User: The target is an acylphosphatase from an unclassified Candidatus Omnitrophota organism, and the binder is a nanobody. Where do they meet?

Target: MAKKCVQINYFGRVQGVGFRYRTESIAQNYSLKGWVMNLPDGSVEIIAGAEEEKLKMFMLELEAHLQSYIQDKTVLWHNSCPKLKKFHIRY

Starting nanobody: QVQLVESGGGLVQAGGSLRLACIASGRTSSIYATAWFRQAPGKEREFVAAIQWSGTYTYYGESVKGRFTISRDNAKNTVYLQMNRLKPEDTAVYFCAATTDPEITVDEPEEFDFWGQGTQVTVSS

The predicted pose of the binder on its target:
């Protein structure tokens, strides 16, 4: 299966609520590569690489846990995936 | 509702550098991402690089990774493509494209609604 990459930005009350730690835990269960970080504008940014179906399942599971915090999101897909490291929180 | 104008193209010898600019006007606050594509004669449009306007991550095509750098200046509504160590195979018309769709596949040109006119880059050997 061809791997894809996605950049996801979540907006809302997403910082200071354990969002990044939940993201890292779920991402590791899906064997995603990439990172999650807080941005200065108050959003959370996720860069993730895996097969497309895994990335979609990851977003569904994450959002099911965090839906009450999320007001909006953006999703940028990329058909070729650059080399990413094991999923981690980036500061 | 979004207009894009490219600049910075020209003729350069192999090994040289050029910096392209993509200046956006109109409803620029609606832009989520900007990408550069290029098209050589007789070839399909090829993805070069993409940048998210609010994020920190950039995407590059394999043929340009390590040589090209995409960046942005949101105050000027401008995205730049710094092209270093240019090769004759980089010769093409370079287009910038933008999207106001919050979910898009950035390396597929059909996904973009707004396009510049293109700027010619010619790399001589």

Reply: On a face of the target's sheet and its nearby loops. The binder's CDR3 pairs backbone to backbone with target V75 and W77, while CDR2 lies across target Q7, N9, E45 and I47. Numbering is sequential along each chain, not an antibody scheme. All structures and binding changes here are computed, with no measurement to confirm them.

User: How would the binder fare with T to N at position 56, Y to F at 57, Y to R at 59 and D to E at 107?

Reply: Likely far worse than the start. No reliable pose emerges, so the cause is unclear. The original residues hydrogen-bond to target E45, Q7, N79 and S80 and cover W35 and I47.

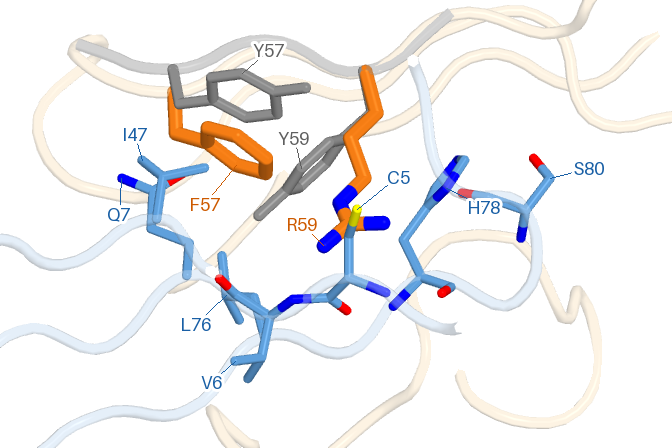
Y to F at 57 and Y to R at 59, overlaid on the earlier pose near target Q7, I47 and H78, with old side chains gray, new ones orange and target residues blue. Here and below, any dashes link polar atoms that lie close in one sampled model; the text counts only contacts that most of the models share.

User: Does D to E at position 107 alone strengthen binding?

Reply: No, predicted binding stays roughly level, so the start remains the running best. The longer acid keeps its contacts with target H78 and the N79 backbone, and losing hydrogen bonds to S80 and the N79 side chain seems to cost little.

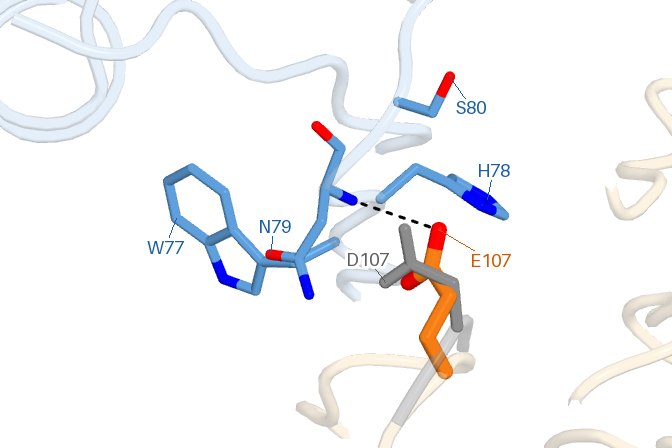
D to E at 107 beside target H78, N79 and S80.

User: Suppose that mutation came with Y to V at position 32, P to T at 102 and V to T at 106. Would the binder be poorer?

Reply: No, it is predicted to be far better and becomes the running best. Binder V32 and T102 still rest against target T74. Binder T106, shaped like valine but bearing a hydroxyl, adds hydrogen bonds to target H78 and the W77 backbone. That may help, but no mutation can take sole credit.

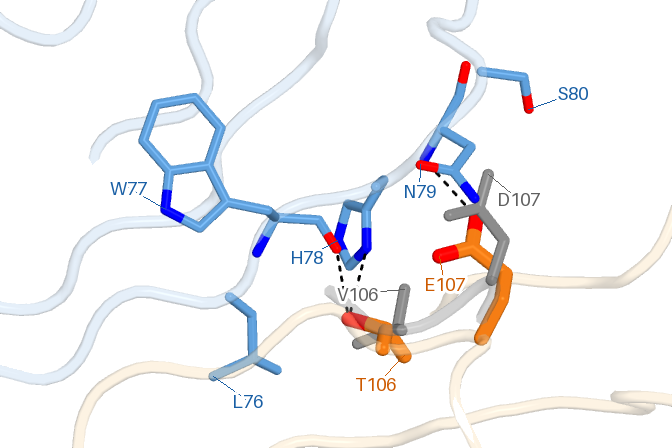
D to E at 107 and V to T at 106 along target L76 to S80.

User: Might S to R at position 54 be expected to bind more poorly?

Reply: No, it should bind better, and it is carried forward. Like serine, arginine touches target F11, but its long, positive side chain also reaches D41 for a salt bridge, the likely source of the gain.

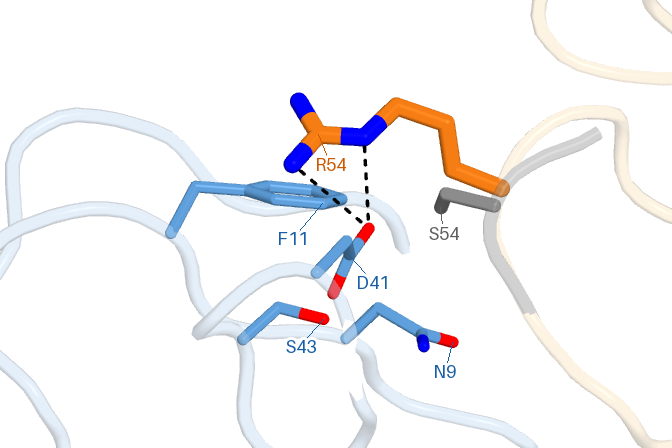
S to R at 54 near target F11 and D41.

User: Can I order R to Y at position 54, E to G at 103, T to N at 105 and T to V at 106 without losing binding?

Reply: No, predicted binding drops sharply. Binder N105 gains a hydrogen bond to target N79, but the D41 salt bridge goes, as do side-chain hydrogen bonds to W77 and H78. Pairing with target V75 also shifts, so the damage may be shared.

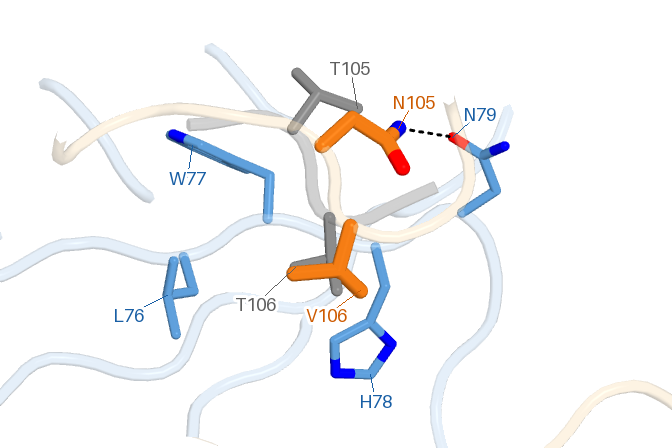
T to V at 106 and T to N at 105 along target L76 to N79.

User: Should I avoid combining G to N at position 55, Y to L at 59, T to D at 102 and E to P at 107?

Reply: Yes, a large drop is predicted, with no dependable pose to explain it. Leucine cannot make binder Y59's hydrogen bonds to target S80, and proline restricts the backbone, but neither is isolated.

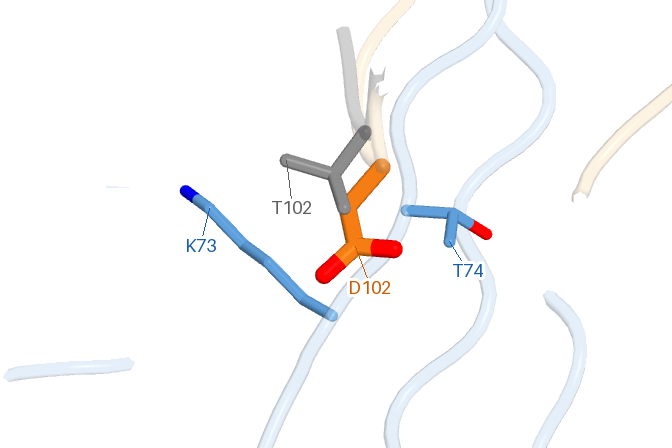
T to D at 102, overlaid on the earlier pose beside target K73 and T74.

User: How would Q to N at position 52 compare with the running best?

Reply: Likely worse. Glutamine hydrogen-bonds to target N9 and T74 and touches L76. The shorter asparagine turns to Q7 and E45 instead, apparently unable to span the original partners, and binder R54 leaves target F11.

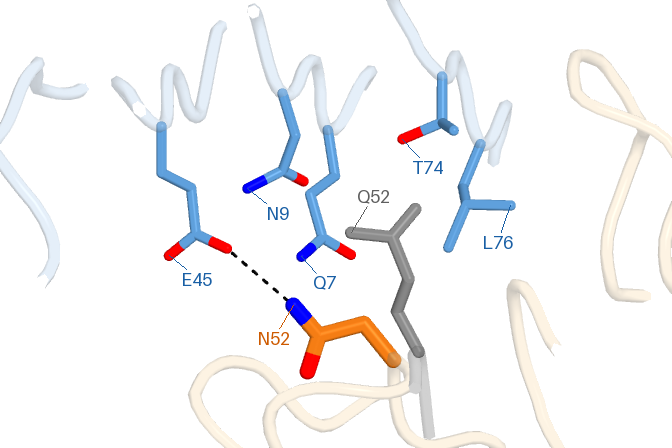
Q to N at 52 among target Q7, N9, E45 and T74.

User: Does G to E at position 55 with T to I at 102 tighten the hold?

Reply: No, predicted binding is much weaker, and the pose is uncertain. Binder G55 lies near target E45, where an added acid could be repelled, though isoleucine replacing the threonine against target T74 may also matter.

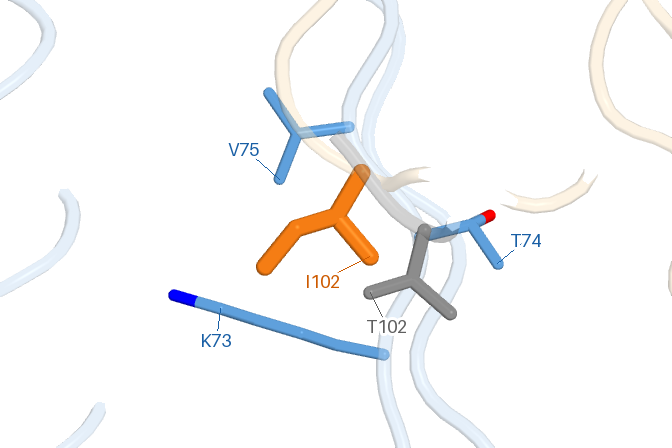
T to I at 102 beside target K73, T74 and V75.

User: Suppose T to S at position 56 and Y to R at 59 were present. A poorer binder?

Reply: Yes, much poorer in the prediction. Serine keeps the hydrogen bonds to target E45 but, lacking threonine's methyl, loses L39. Arginine retains tyrosine's contacts with target H78 and S80. These small changes do not explain so large a drop.

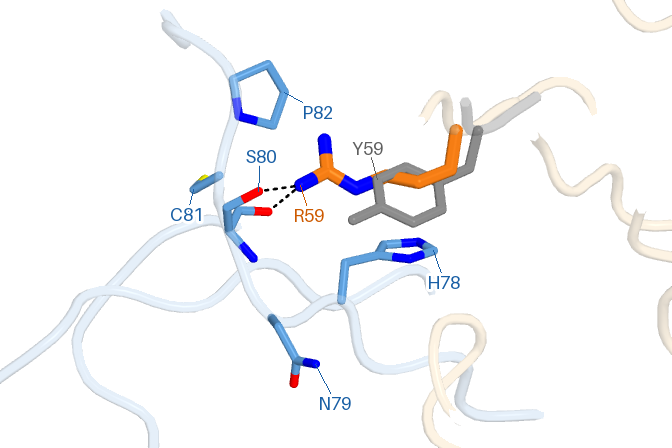
Y to R at 59 near target H78 and S80.

User: Might V to Y at position 32, Y to N at 59, T to D at 102 and T to Y at 105 bind more poorly?

Reply: Yes, far poorer binding is expected. Binder D102 sits near target D72, a possible repulsion, and N59 no longer reaches target S80. Binder Y32 still meets target T74, and Y105 gains target E52 and W77, apparently without compensating.

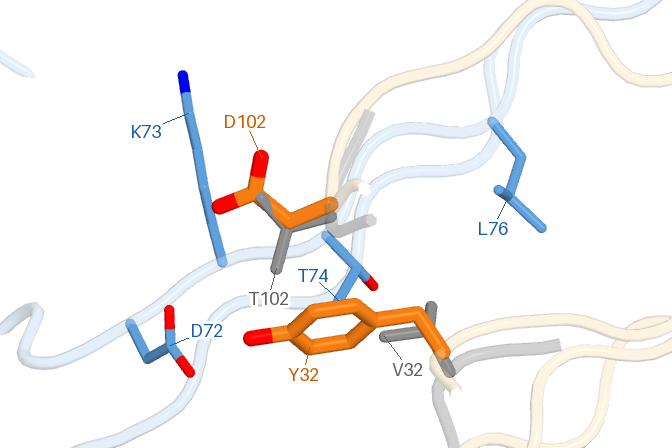
T to D at 102 and V to Y at 32 near target D72 and T74.

User: Can I safely order Q to M at position 52, E to F at 103, I to V at 104 and T to M at 106?

Reply: No, binding likely falls steeply, and no trustworthy pose remains. The new side chains are all nonpolar, so they cannot replace the old side-chain hydrogen bonds to target N9, T74, W77 and H78, which may be why.

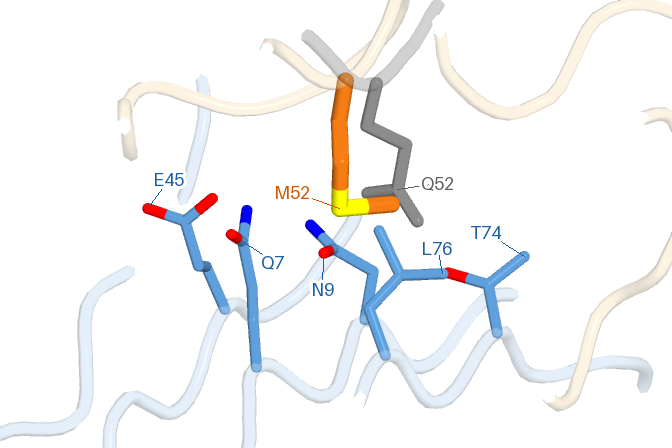
Q to M at 52 near target N9, T74 and L76.

User: Should Q to H at position 52 with E to D at 108 be avoided?

Reply: No, the pair boosts predicted binding and gives a new running best. Histidine keeps the hydrogen bond to target T74 and lays its ring against N9 and L76, while binder A33 regains target L76. Neither acid at 108 contacts the target steadily, so histidine is the likelier contributor, though it is not isolated.

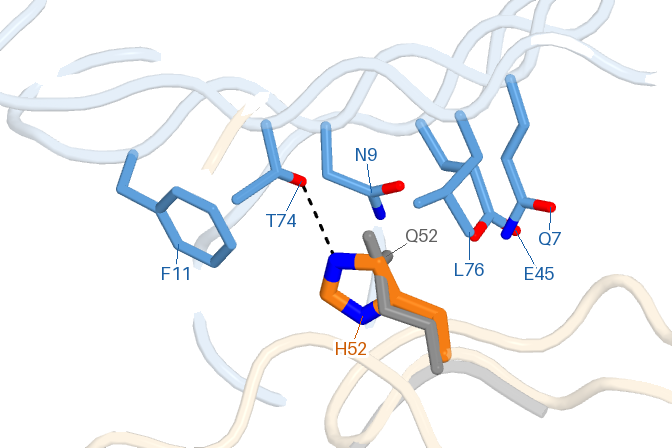
Q to H at 52 among target N9, T74 and L76.

User: How would H to D at position 52 with E to F at 103 fare?

Reply: Likely far worse, with no convincing pose. Aspartate would put a short, charged group where the ring meets target L76, and phenylalanine cannot keep the hydrogen bond to target W77. Either could be responsible.

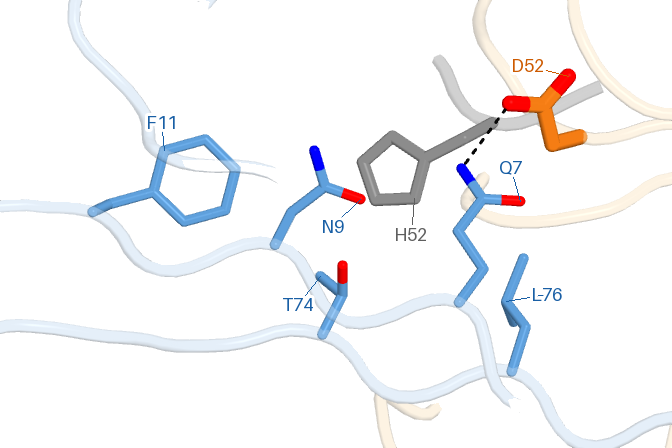
H to D at 52 near target N9, T74 and L76.

User: Does E to Q at position 107 strengthen binding?

Reply: No, it is predicted to weaken it. The amide keeps the acid's contacts with target H78 and N79, though binder Y57 and Y59 lose some of theirs. Since D and E perform alike here, the negative charge may matter, but no salt bridge shows why.

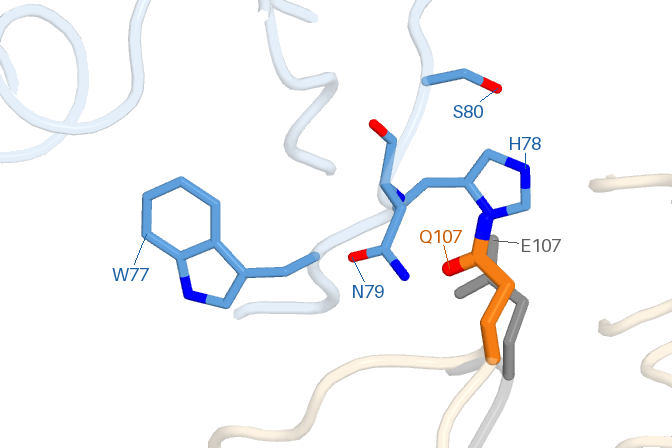
E to Q at 107 beside target H78 and N79.

User: Suppose I had R to K at position 54 and T to K at 56. Would binding suffer?

Reply: No, it should be about as good, and the running best stays. Binder K54 keeps target F11 without the D41 salt bridge. Binder K56 trades target L39 for M37 and keeps only the backbone hydrogen bond to E45. The bridge thus looks dispensable here, perhaps because positive charge still suits this acidic patch.

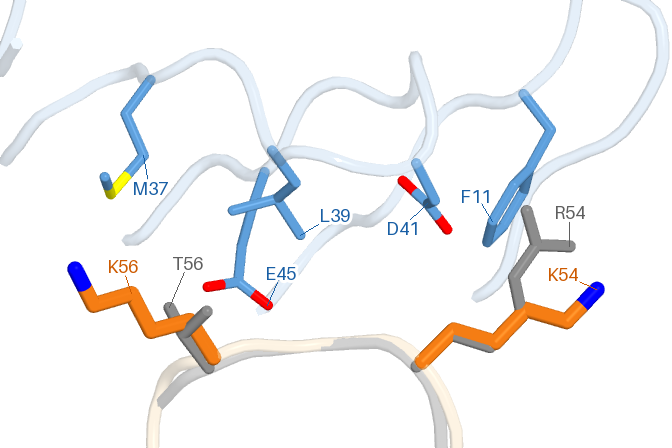
T to K at 56 and R to K at 54 near target F11, M37, D41 and E45.

User: Might Y to S at position 59 bind more poorly?

Reply: Yes, poorer binding is expected. Serine hydrogen-bonds to target H78 but falls short of the N79 and S80 backbone, and binder Y57 loses target W35. Tyrosine's ring and reach both seem useful.

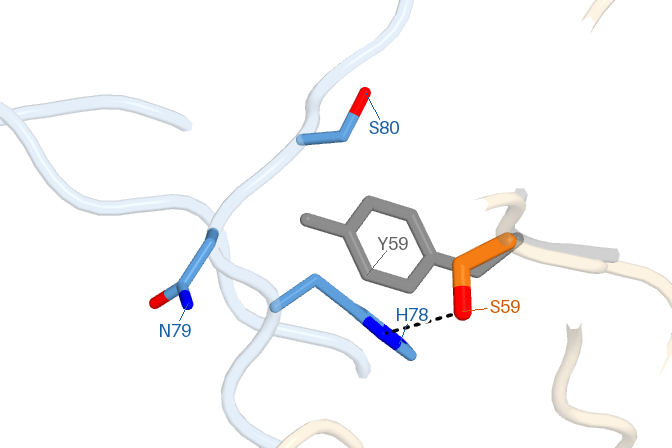
Y to S at 59 near target H78, N79 and S80.

User: Can I order R to T at position 54, Y to L at 57, T to K at 102 and T to V at 106 without worry?

Reply: No, a heavy loss is predicted. Binder K102 gains a salt bridge to target D72, but T54 loses the one to D41, and V106 gives up threonine's side-chain hydrogen bonds. Binder L57 keeps only target I47, where tyrosine also covers Q7, W35, H78 and P82.

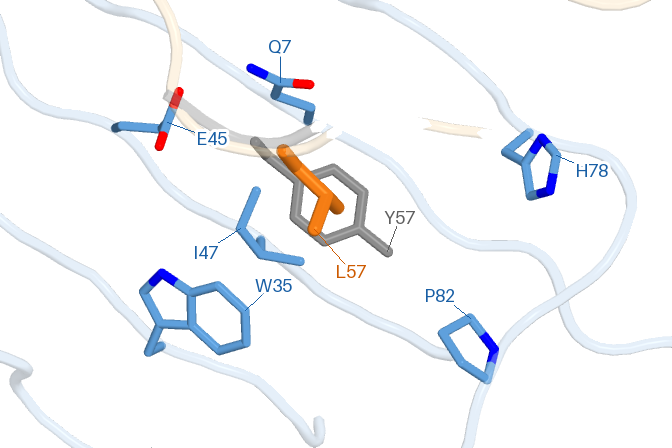
Y to L at 57 among target Q7, W35, I47, H78 and P82.

User: Should R to S at position 54 be avoided?

Reply: Yes, predicted binding drops sharply. Serine abandons target F11 and D41 for Q7 and E45, while binder H52 and T56 lose hydrogen bonds to target T74 and E45. This suggests that the long side chain helps keep CDR2 in place.

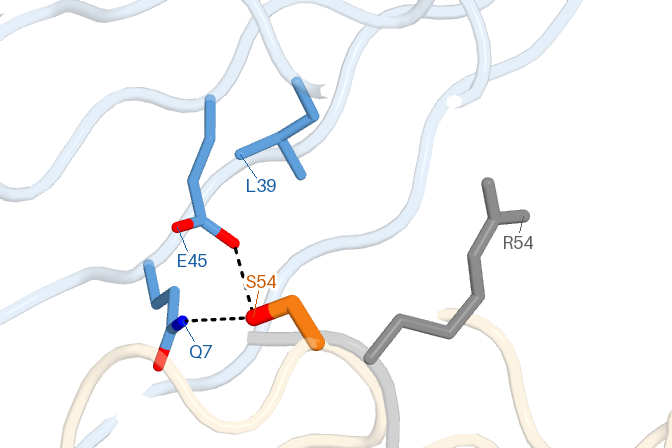
R to S at 54 near target Q7, L39 and E45, with the old binder overlaid on the new pose.

User: How would R to Y at position 54 with Y to L at 57 fare?

Reply: Likely far worse. Binder Y54 only grazes target L39 and D41, and L57 holds just target W35 and I47. Binder Y59 also loses its hydrogen bonds to the target backbone. Both mutations may contribute.

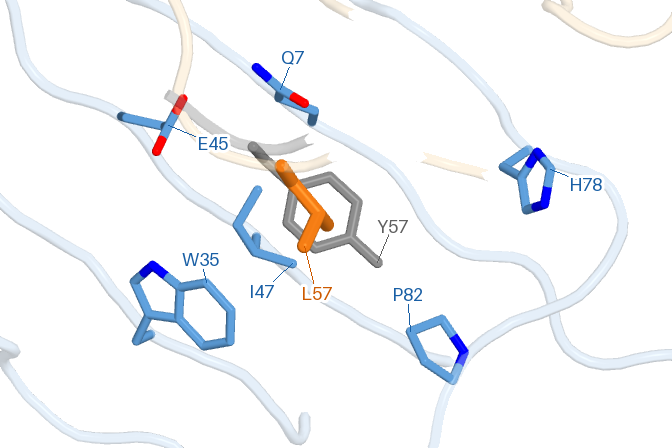
Y to L at 57 near target W35, I47 and H78.

User: Which design is best overall, and what does this target want?

Reply: The best is the variant that introduces H52 and D108, carrying forward V32, R54, T102, T106 and E107. It is predicted to bind far better than the start, with a confidently modelled interface.

Final nanobody: QVQLVESGGGLVQAGGSLRLACIASGRTSSIVATAWFRQAPGKEREFVAAIHWRGTYTYYGESVKGRFTISRDNAKNTVYLQMNRLKPEDTAVYFCAATTDTEITTEDPEEFDFWGQGTQVTVSS

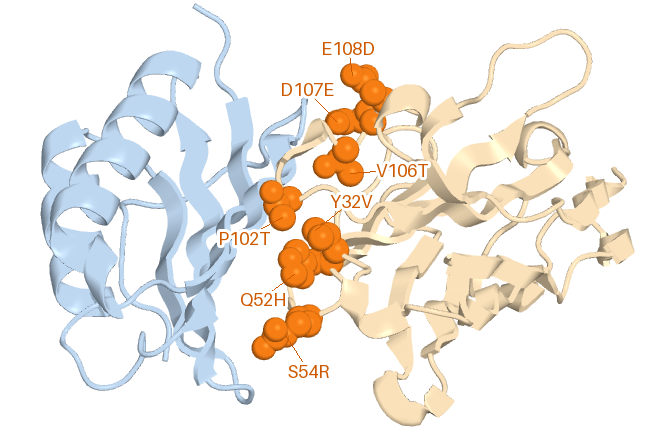
The final complex, with the target pale blue, the binder pale orange and side chains that differ from the start as orange spheres.

The predictions favor a CDR3 whose positions 102, 104 and 106 pair with the backbone of target V75 and W77. They lean toward threonine at 102 and 106 and glutamate at 103, though these are never varied alone, and they prefer an acid at 107.

In CDR2, they favor histidine at 52 against target N9, T74 and L76, and a long, positive side chain at 54 near target F11 and D41. Binder position 56 should keep its backbone hydrogen bond to target E45. Tyrosine suits 57, over target W35 and I47, and 59, reaching the target's N79 and S80 backbone.

They disfavor shortening the side chains at 52, 54 or 59 and neutralizing 107. Replacing G55, putting leucine at 57 or placing an acid at 102 near target D72 also looks risky, although that evidence comes only from combined mutations.